The target is a pyridoxamine 5'-phosphate oxidase family protein from an unclassified Nocardia.

Target sequence: MALTLQERQEFLAQPHIGALAVAVGPDRAPLNVPIWYQYAPGGELWILTGVESVKLRRLRDAGRFSLMVQVVEPTVRYVTAEGSITRVEPMTDEMHREMATRYVPSDKVDAYLKSAEGFGDQVAVYMRPEKWLSADLGGYE

Starting binder sequence: SFAMYALRMLEKMAKTGGSEEILKEMLKALREAKREVMEYGDKEEMEEFLEDLYDVLQISQTFIYKFPEAIERFAKALRKAIKEVKEELKKQ

Folding the sequences together gives this model.
């Protein structure tokens, strides 16, 4: 069954690991990789990536991306949000900590951020959700 | 991709609790993927693989609270692979 808009937004707001999909070109399947993301209901979705990353090149070329999240317990549920990229901004320390706090245990966040200093400069890529696909397939009987 | 495979294995570890067996499978997959890219990959394929390694290193940290020793061993292997691929790319 399809989810309501509120259900989609609330599900996406939880820190599920996303599957990023970005168009690459006529001779290749889309780029498809796992990624951390941030989202609050009614707002824009954003991701972090390196300034020289393959992801950023593909994102700039495509101008849009799709992000799917799913769980398999207690029911099978997924939400995909797709939309245009609205802005790309340098990542701030506050953005980096916000993202890490979402996905890393609280007592490990500082260690993670220290270790991530070696990843190089990053940007935040923002997307406005324009199209949704979702289902809750229930449990098995 | 190696990154999507690694995510699936990390999720399986979280669901089943069988961390040592799954760690061994992930380490084997890492070694095989690295060997293939280093021996047969072009510069673009090496750059894509390097990015996969960073992605998996980041994603794995979500699972560290449940399996700190296994995740730390996997992270160490990932950092070693990152160093090796970066050195090979410098030769290009």
């Amino acid at each position: 069954m399809a989810l309501t808009l509120q259900e989609r937004q609330e599900f996406l707001a939880q820190p599920h690991i996303g599957a990023l999909a970005v168009a690459v070109g006529p001779d290749r399947a889309p780029l498809n990789v796992p990624i951390w993301y941030q989202y609050a209901p009614g707002g824009e979705l954003w991701i972090l990536t390196g300034v020289e990353s393959v992801k950023l090149r593909r994102l700039r070329d495509a101008g849009r991306f799709s992000l799917m999240v799913q769980v398999v317990e207690p029911t099978v549920r997924y939400v995909t949000a797709e939309g245009s990229i609205t802005r790309v901004e340098p990542m701030t320390d506050e953005m980096h900590r916000e993202m890490a706090t979402r996905y890393v245990p609280s007592d490990k966040v500082d260690a993670y951020l220290k270790s991530a200093e070696g990843f190089g400069d990053q940007v935040a890529v923002y997307m406005r959700p324009e199209k949704w696909l979702s289902a809750d397939l229930g449990g098995y009987e | 991709s190696f990154a999507m495979y690694a995510l699936r294995m990390l999720e399986k570890m979280a669901k089943t609790g069988g961390s040592e067996e799954i760690l061994k499978e992930m380490l084997k997959a890492l070694r095989e993927a690295k060997r293939e890219v280093m021996e047969y990959g072009d510069k673009e394929e090496m750059e894509e693989f390097l990015e996969d390694l960073y992605d998996v290193l980041q994603i794995s940290q979500t699972f560290i609270y449940k399996f700190p020793e296994a995740i730390e061993r996997f992270a160490k292997a990932l950092r070693k692979a990152i160093k090796e691929v970066k050195e090979e790319l410098k030769k290009q």

Every structure here is computed, and every verdict on binding is a prediction from a modeled interface, not a measurement.

The first round swaps Tyr40→Ser in the binder's second helix, and I'd call it neutral for predicted binding. Neither the aromatic ring nor the small serine keeps a steady contact with the target, so there is apparently little to lose or gain. The starting design remains the running best.

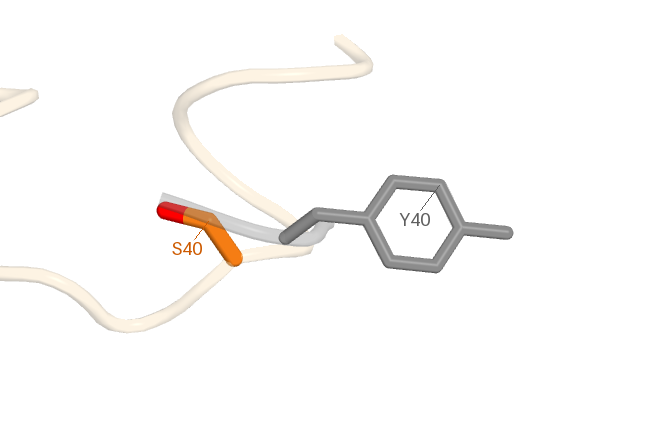
Tyr40→Ser, with no target residue near enough to draw; in the close-ups the old side chain is gray, the new one orange and the target's residues blue. Throughout, dashed lines are the polar contacts of just the one model drawn; the description keeps to bonds found in a majority of the models.

With Asp52→Lys in place in the binder's third helix, predicted binding is about the same as for the running best. Reversing a charge can matter greatly when a partner is close, but neither side chain has a lasting partner on the target. The aspartate stays.

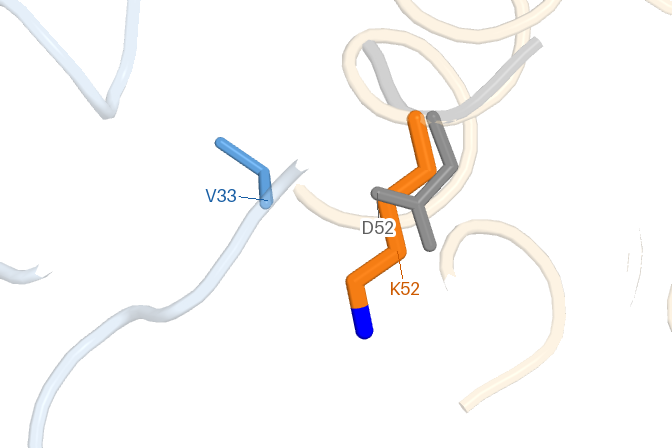
Asp52→Lys beside the target's Val33.

Next the binder carries Asp55→Glu, also in the third helix, and is predicted to underperform the running best. Both acids form a salt bridge with the target's Lys55. With the longer glutamate, however, the binder's Glu51 stops packing against that lysine, and its Ile59 loses the target's Ile35. One extra methylene seems to preserve the charge pair at the expense of the neighbors' fit, and the swap is dropped.

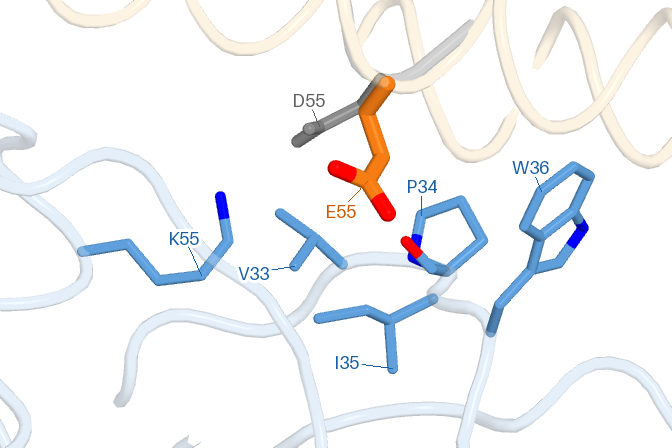
Ile is not the only kind of side chain near Asp55→Glu, drawn with the target's Val33, Pro34, Ile35, Trp36 and Lys55.

Now take Ile59→Asn, one turn along the same helix. This binder is predicted to bind more weakly than the running best. The isoleucine rests on a hydrophobic patch formed by the target's Ile17, Pro34, Ile35 and Trp36, whereas asparagine reaches only Ile17 and Pro34. A polar amide is probably a poor cover for this greasy surface, which offers little to repay the loss of its surrounding water. Ile59 is retained.

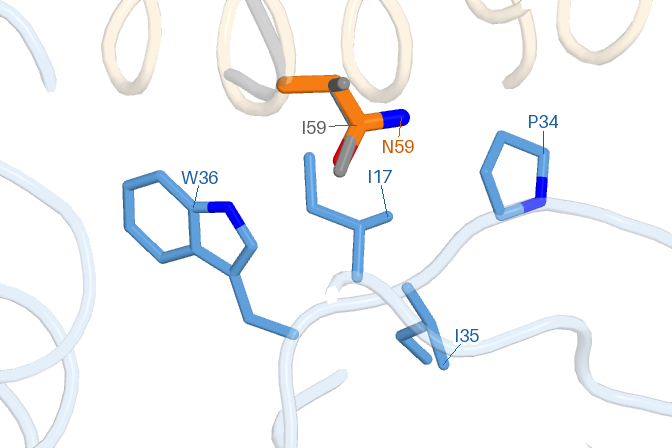
Ile59→Asn among the target's Ile17, Pro34, Ile35 and Trp36.

The Thr62→Ile variant, changed a further turn along, seems in the model to bind less strongly than the running best. Threonine does two jobs here, packing against the target's Ile17 and hydrogen bonding to its Trp36. Isoleucine touches both and adds the target's Tyr103, but it has no hydroxyl for the hydrogen bond, and the binder's Ile59 slips off the target's Ile35. The added hydrophobic contact apparently cannot cover those losses, so threonine stays.

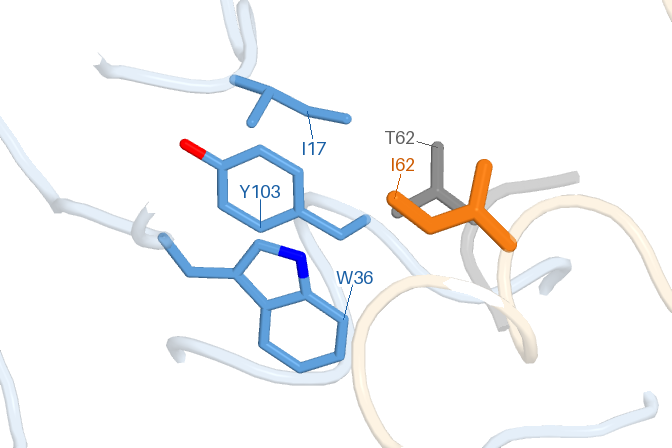
Thr62→Ile with the target's Ile17, Trp36 and Tyr103.

The binder bearing Glu51→Leu, in the third helix, falls far below the running best in predicted binding. The glutamate lies against the target's Ser53, Val54 and Lys55, accepts hydrogen bonds from the backbone of the latter two, and forms a salt bridge with Lys55. This is the start of a target helix, where exposed backbone NH groups welcome a negative charge. Leucine can offer none of this polar chemistry, which likely explains the drop, although its placement is too uncertain for us to read new contacts. The swap is discarded.

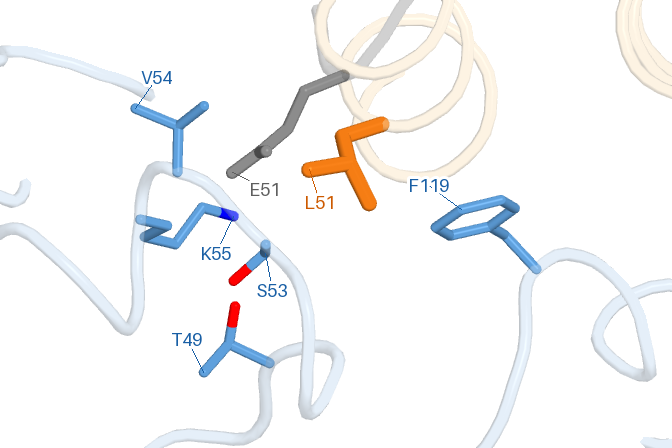
Glu51→Leu near the target's Thr49, Ser53, Val54, Lys55 and Phe119.

For Tyr65→Gly, at the far end of the third helix, I'd call the prediction a win by a wide margin. The tyrosine packs against Pro105 in a target loop, and the glycine hardly grazes it, so the contacts do not explain the gain. Perhaps the ring crowds the loop, or glycine lets the end of the helix settle more comfortably, but both ideas are conjecture. This design becomes the running best, and Gly65 is carried forward.

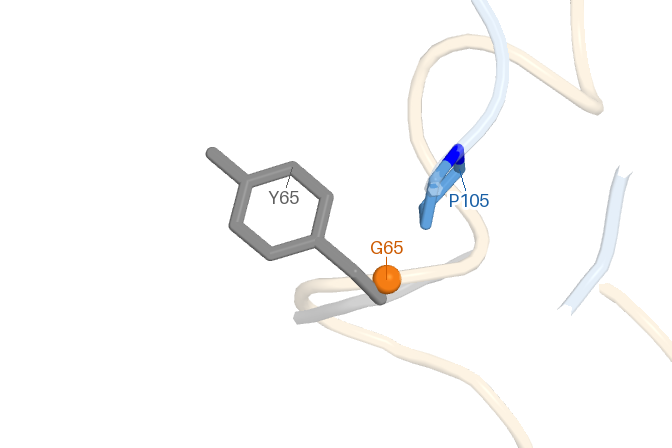
Tyr65→Gly next to the target's Pro105.

With Asp55→Tyr in place, predicted binding is much weaker than for the running best. The tyrosine looks busy: it packs against the target's Ile35, Thr49 and Lys55, and hydrogen bonds to Thr49 and the backbone of Leu48. The binder's Glu48 also reaches the target's Val54, and its Tyr54 bonds to the backbone of the target's Gly118. What disappears is the salt bridge to Lys55. Since glutamate also does worse here, the position appears to need both negative charge and short reach. Asp55 stays.

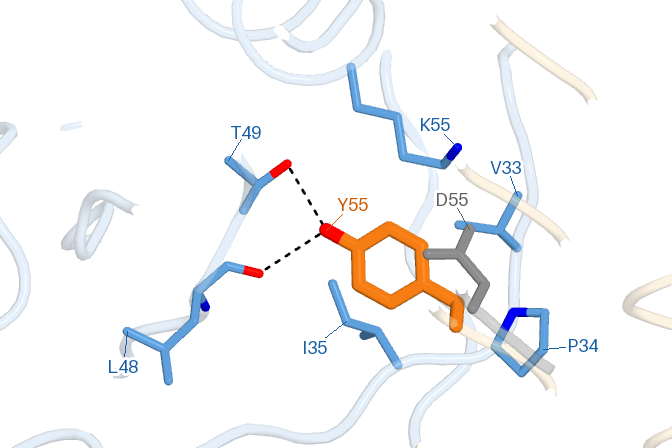
Asp55→Tyr with the target's Val33, Pro34, Ile35, Leu48, Thr49 and Lys55.

Here the binder carries Ile59→Val, and it matches the running best in predicted binding. Valine gives up the target's Trp36 but holds on to Ile17, Pro34 and Ile35. Unlike asparagine, it remains hydrophobic and branches close to the backbone, which seems sufficient for this patch. With no gain, the running best keeps isoleucine.

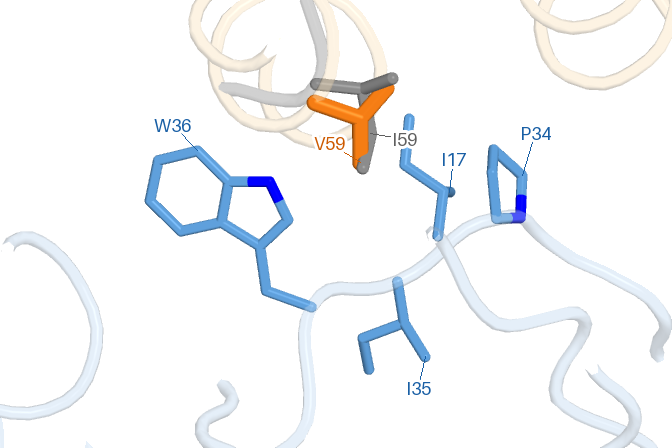
Ile59→Val among the target's Ile17, Pro34, Ile35 and Trp36.

Consider Ile59→Phe. This binder is expected to bind more weakly than the running best. The ring touches the same target residues as isoleucine, so we look to its neighbors. The binder's Thr62 loses both its packing on Ile17 and its hydrogen bond to Trp36, and the binder's Gln61 also leaves Trp36. Farther away, the binder's Lys15, Glu47 and Glu48 pick up the target's Glu73, Arg57 and Val54, respectively. The bulky ring plausibly shifts the helix, trading central contacts for less useful outer ones. It is not kept.

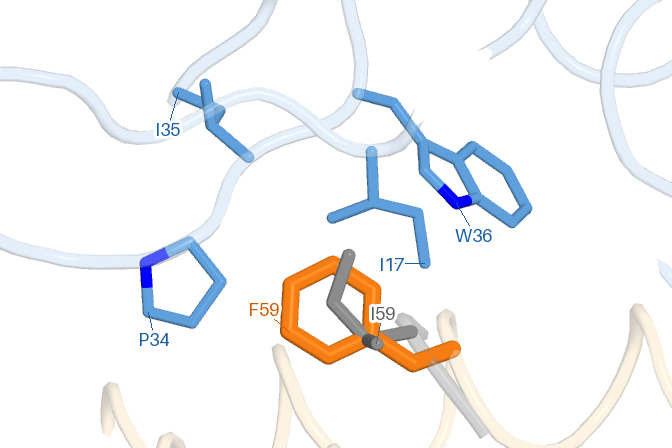
Ile59→Phe against the target's Ile17, Pro34, Ile35 and Trp36.

It seems from the prediction that the Ile64→Val variant binds about as strongly as the running best. Near the end of the third helix, either side chain packs against the target's Pro105 and Lys108. Isoleucine's extra carbon appears to add little against this loop, and the running best is unchanged.

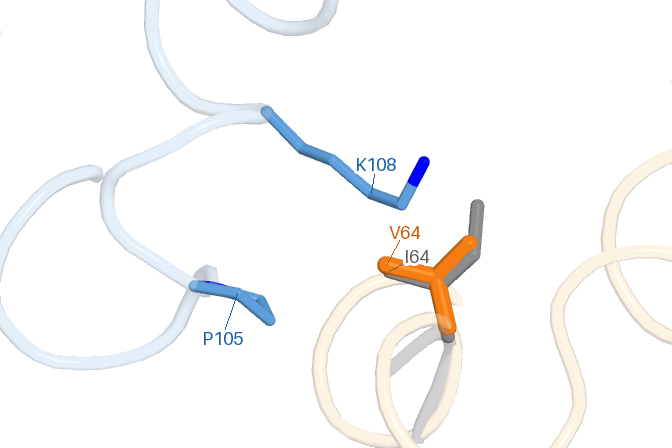
Ile64→Val beside the target's Pro105 and Lys108.

The binder bearing Thr62→Ile, this time alongside Gly65, underperforms the running best in the prediction. Isoleucine again exchanges the hydrogen bond to the target's Trp36 for packing on Trp36 and Tyr103, while keeping Ile17. The binder's Ile59 now loses both Ile17 and Ile35, and its Gln61 loses Trp36. New contacts from the binder's Glu48 to Val54 and Gln58 to Tyr112 do not make up the difference. The same result in two backgrounds strengthens the inference that a small side chain with a hydroxyl fits best, and Thr62 stays.

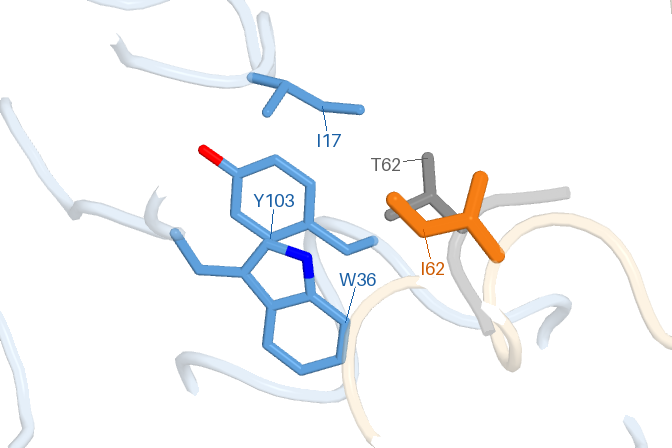
Thr62→Ile in the Gly65 background, with the target's Ile17, Trp36 and Tyr103.

Turning to Ala3→Leu in the binder's first helix, I'd call it neutral for predicted binding. Alanine touches the target's Pro34, and leucine extends to Val33 as well, but the binder's Met4 gives up that same valine. Elsewhere the binder's Tyr54 gains a hydrogen bond to the backbone of the target's Gly118, while its Glu44 and Glu48 lose their salt bridges to Arg28. The larger side chain seems mostly to redistribute contacts, and it is not adopted.

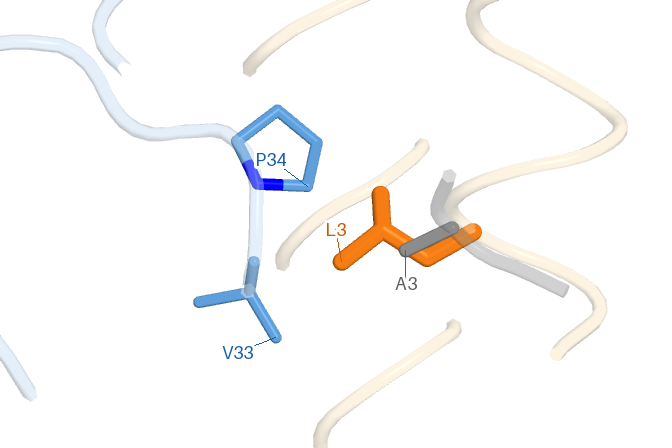
Ala3→Leu over the target's Val33 and Pro34.

With Ile59→Tyr in place, modeled binding is weaker than for the running best. Tyrosine keeps the target's Pro34 and Trp36 but misses Ile17 and Ile35. The binder's Ala3 also leaves Pro34, and its Gln61 leaves Trp36. In return, the binder's Glu48 meets Val54, its Gln58 meets Tyr112, and its Thr62 bonds to the backbone of Tyr103. Read together, the swaps at position 59 suggest a space for a compact aliphatic side chain, with neither a ring nor a polar group. Isoleucine remains.

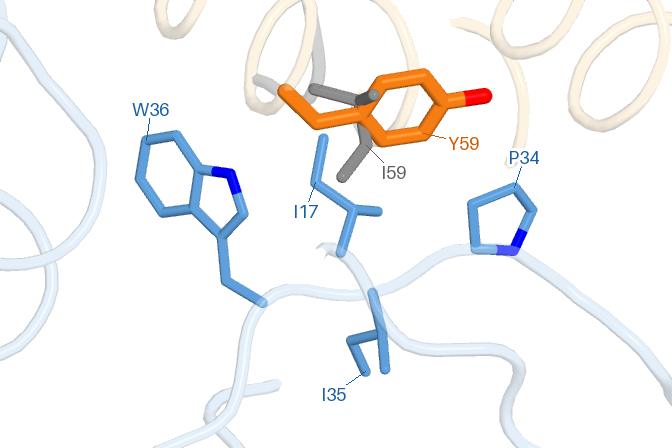
Ile59→Tyr with the target's Ile17, Pro34, Ile35 and Trp36.

This round's binder carries Leu57→Val in the third helix and is predicted to match the running best. Leucine packs against the target's Phe119, which the shorter valine only brushes. Meanwhile the binder's Met4, Glu48 and Gln58 gain the target's Asn32, Val54 and Tyr112, respectively. Either the Phe119 contact is worth little or these additions offset it. Leu57 is retained.

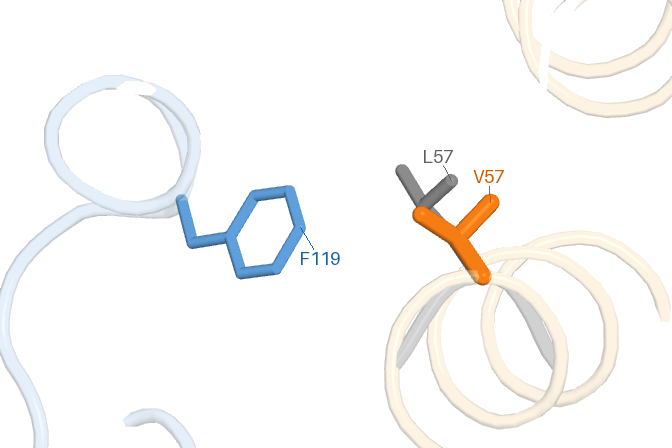
Leu57→Val next to the target's Phe119.

Now evaluate Tyr54→Glu, a turn earlier in that helix. This binder is computed to bind about as strongly as the running best. The tyrosine ring lies against the target's Phe119, whereas glutamate finds no steady partner. The binder's Glu48 adds packing on Val54 and a salt bridge to Arg58, its Gln58 gains Tyr112, and its Gln61 loses Trp36. Once more, a contact with Phe119 appears expendable, at least when only one is removed. The swap is not carried forward.

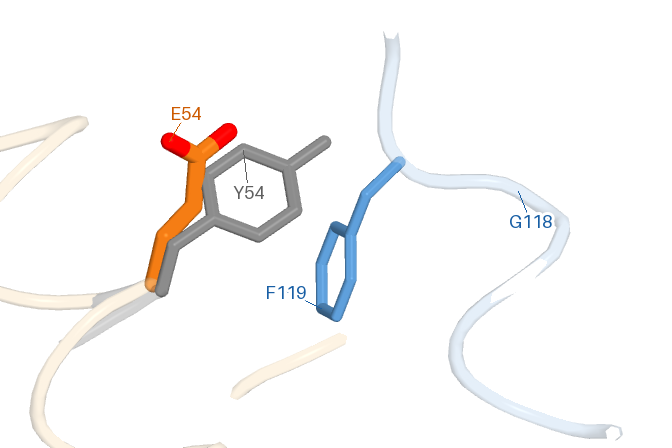
Tyr54→Glu near the target's Gly118 and Phe119.

The Glu51→Pro variant appears in the model to bind far less strongly than the running best. Proline makes only glancing contact with the target's Val54, so the backbone hydrogen bonds and the salt bridge to Lys55 are gone. The binder's Glu44 also loses its salt bridge to Arg28. Proline may distort the binder's helix, but leucine suits helices and fares badly too, so the missing carboxylate is the likelier common cause. Proline is rejected.

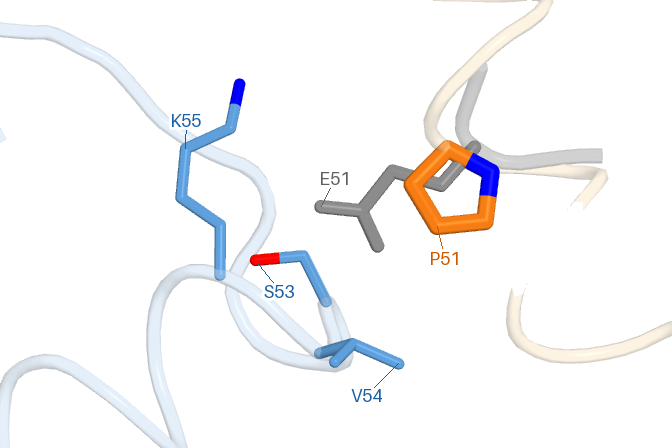
Glu51→Pro facing the target's Ser53, Val54 and Lys55.

The binder bearing Glu51→Asp outperforms the running best in predicted binding. Aspartate keeps the hydrogen bonds to the backbone of the target's Val54 and Lys55, the salt bridge to Lys55, and the packing on Ser53 and Val54. It gives up packing on Lys55, and the binder's Gln58 loses its hydrogen bond to Tyr112. The binder's Glu47 gains a salt bridge to the target's Arg57, and its Glu48 packs against Val54. A reasonable inference is that the shorter acid caps the target helix just as well while drawing its neighbors closer. Asp51 joins the running best.

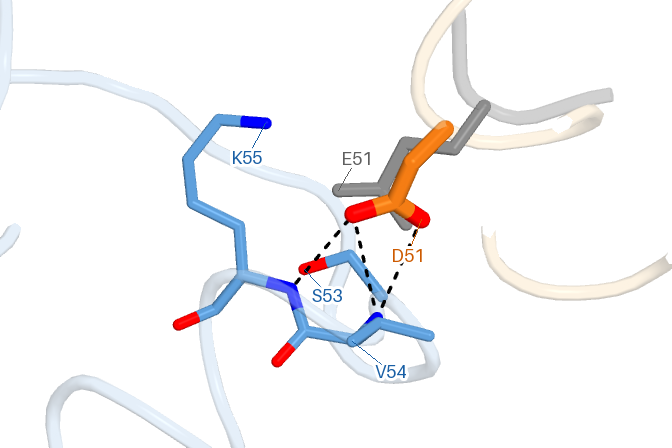
Glu51→Asp facing the target's Ser53, Val54 and Lys55.

The best design overall is Tyr65→Gly + Glu51→Asp. It is predicted to bind far more strongly than the starting design, and its interface is modeled with confidence.

Final binder sequence: SFAMYALRMLEKMAKTGGSEEILKEMLKALREAKREVMEYGDKEEMEEFLDDLYDVLQISQTFIGKFPEAIERFAKALRKAIKEVKEELKKQ

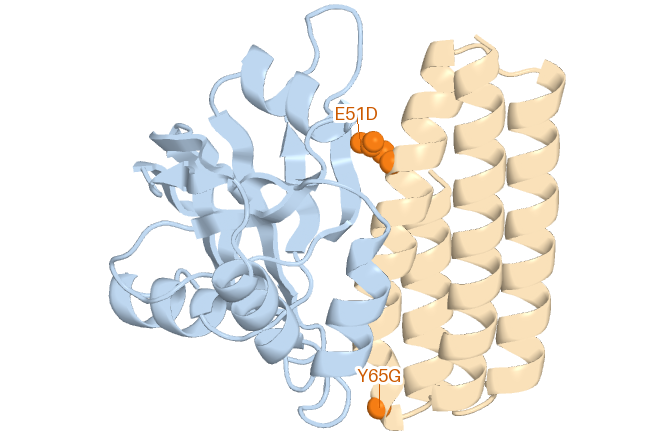
The whole final complex, with the target pale blue, the binder pale orange and the positions changed from the start as orange spheres.

What this target wants, according to the predictions, lies mainly along the binder's third helix. They favor short acids at binder positions 51 and 55: Asp51 caps the target helix at Val54 and Lys55, and both aspartates pair with Lys55. They also favor isoleucine or valine at binder position 59, over the target's patch around Ile17, Pro34 and Ile35, with threonine at 62 to hydrogen bond to Trp36. At binder position 65, glycine is strongly preferred to tyrosine, for reasons the contacts leave open.

Around this core, the binder's Glu44, Glu47 and Glu48 meet the target's arginines, and its first helix rests on Ile17, Val33 and Pro34. Binder positions 3, 40, 52, 54, 57 and 64 each tolerate the one swap tried. The predictions argue against removing the acid at 51, lengthening or neutralizing the one at 55, placing an aromatic or polar side chain at 59, or trading the hydroxyl at 62 for hydrophobic bulk, even when such a swap brings new contacts.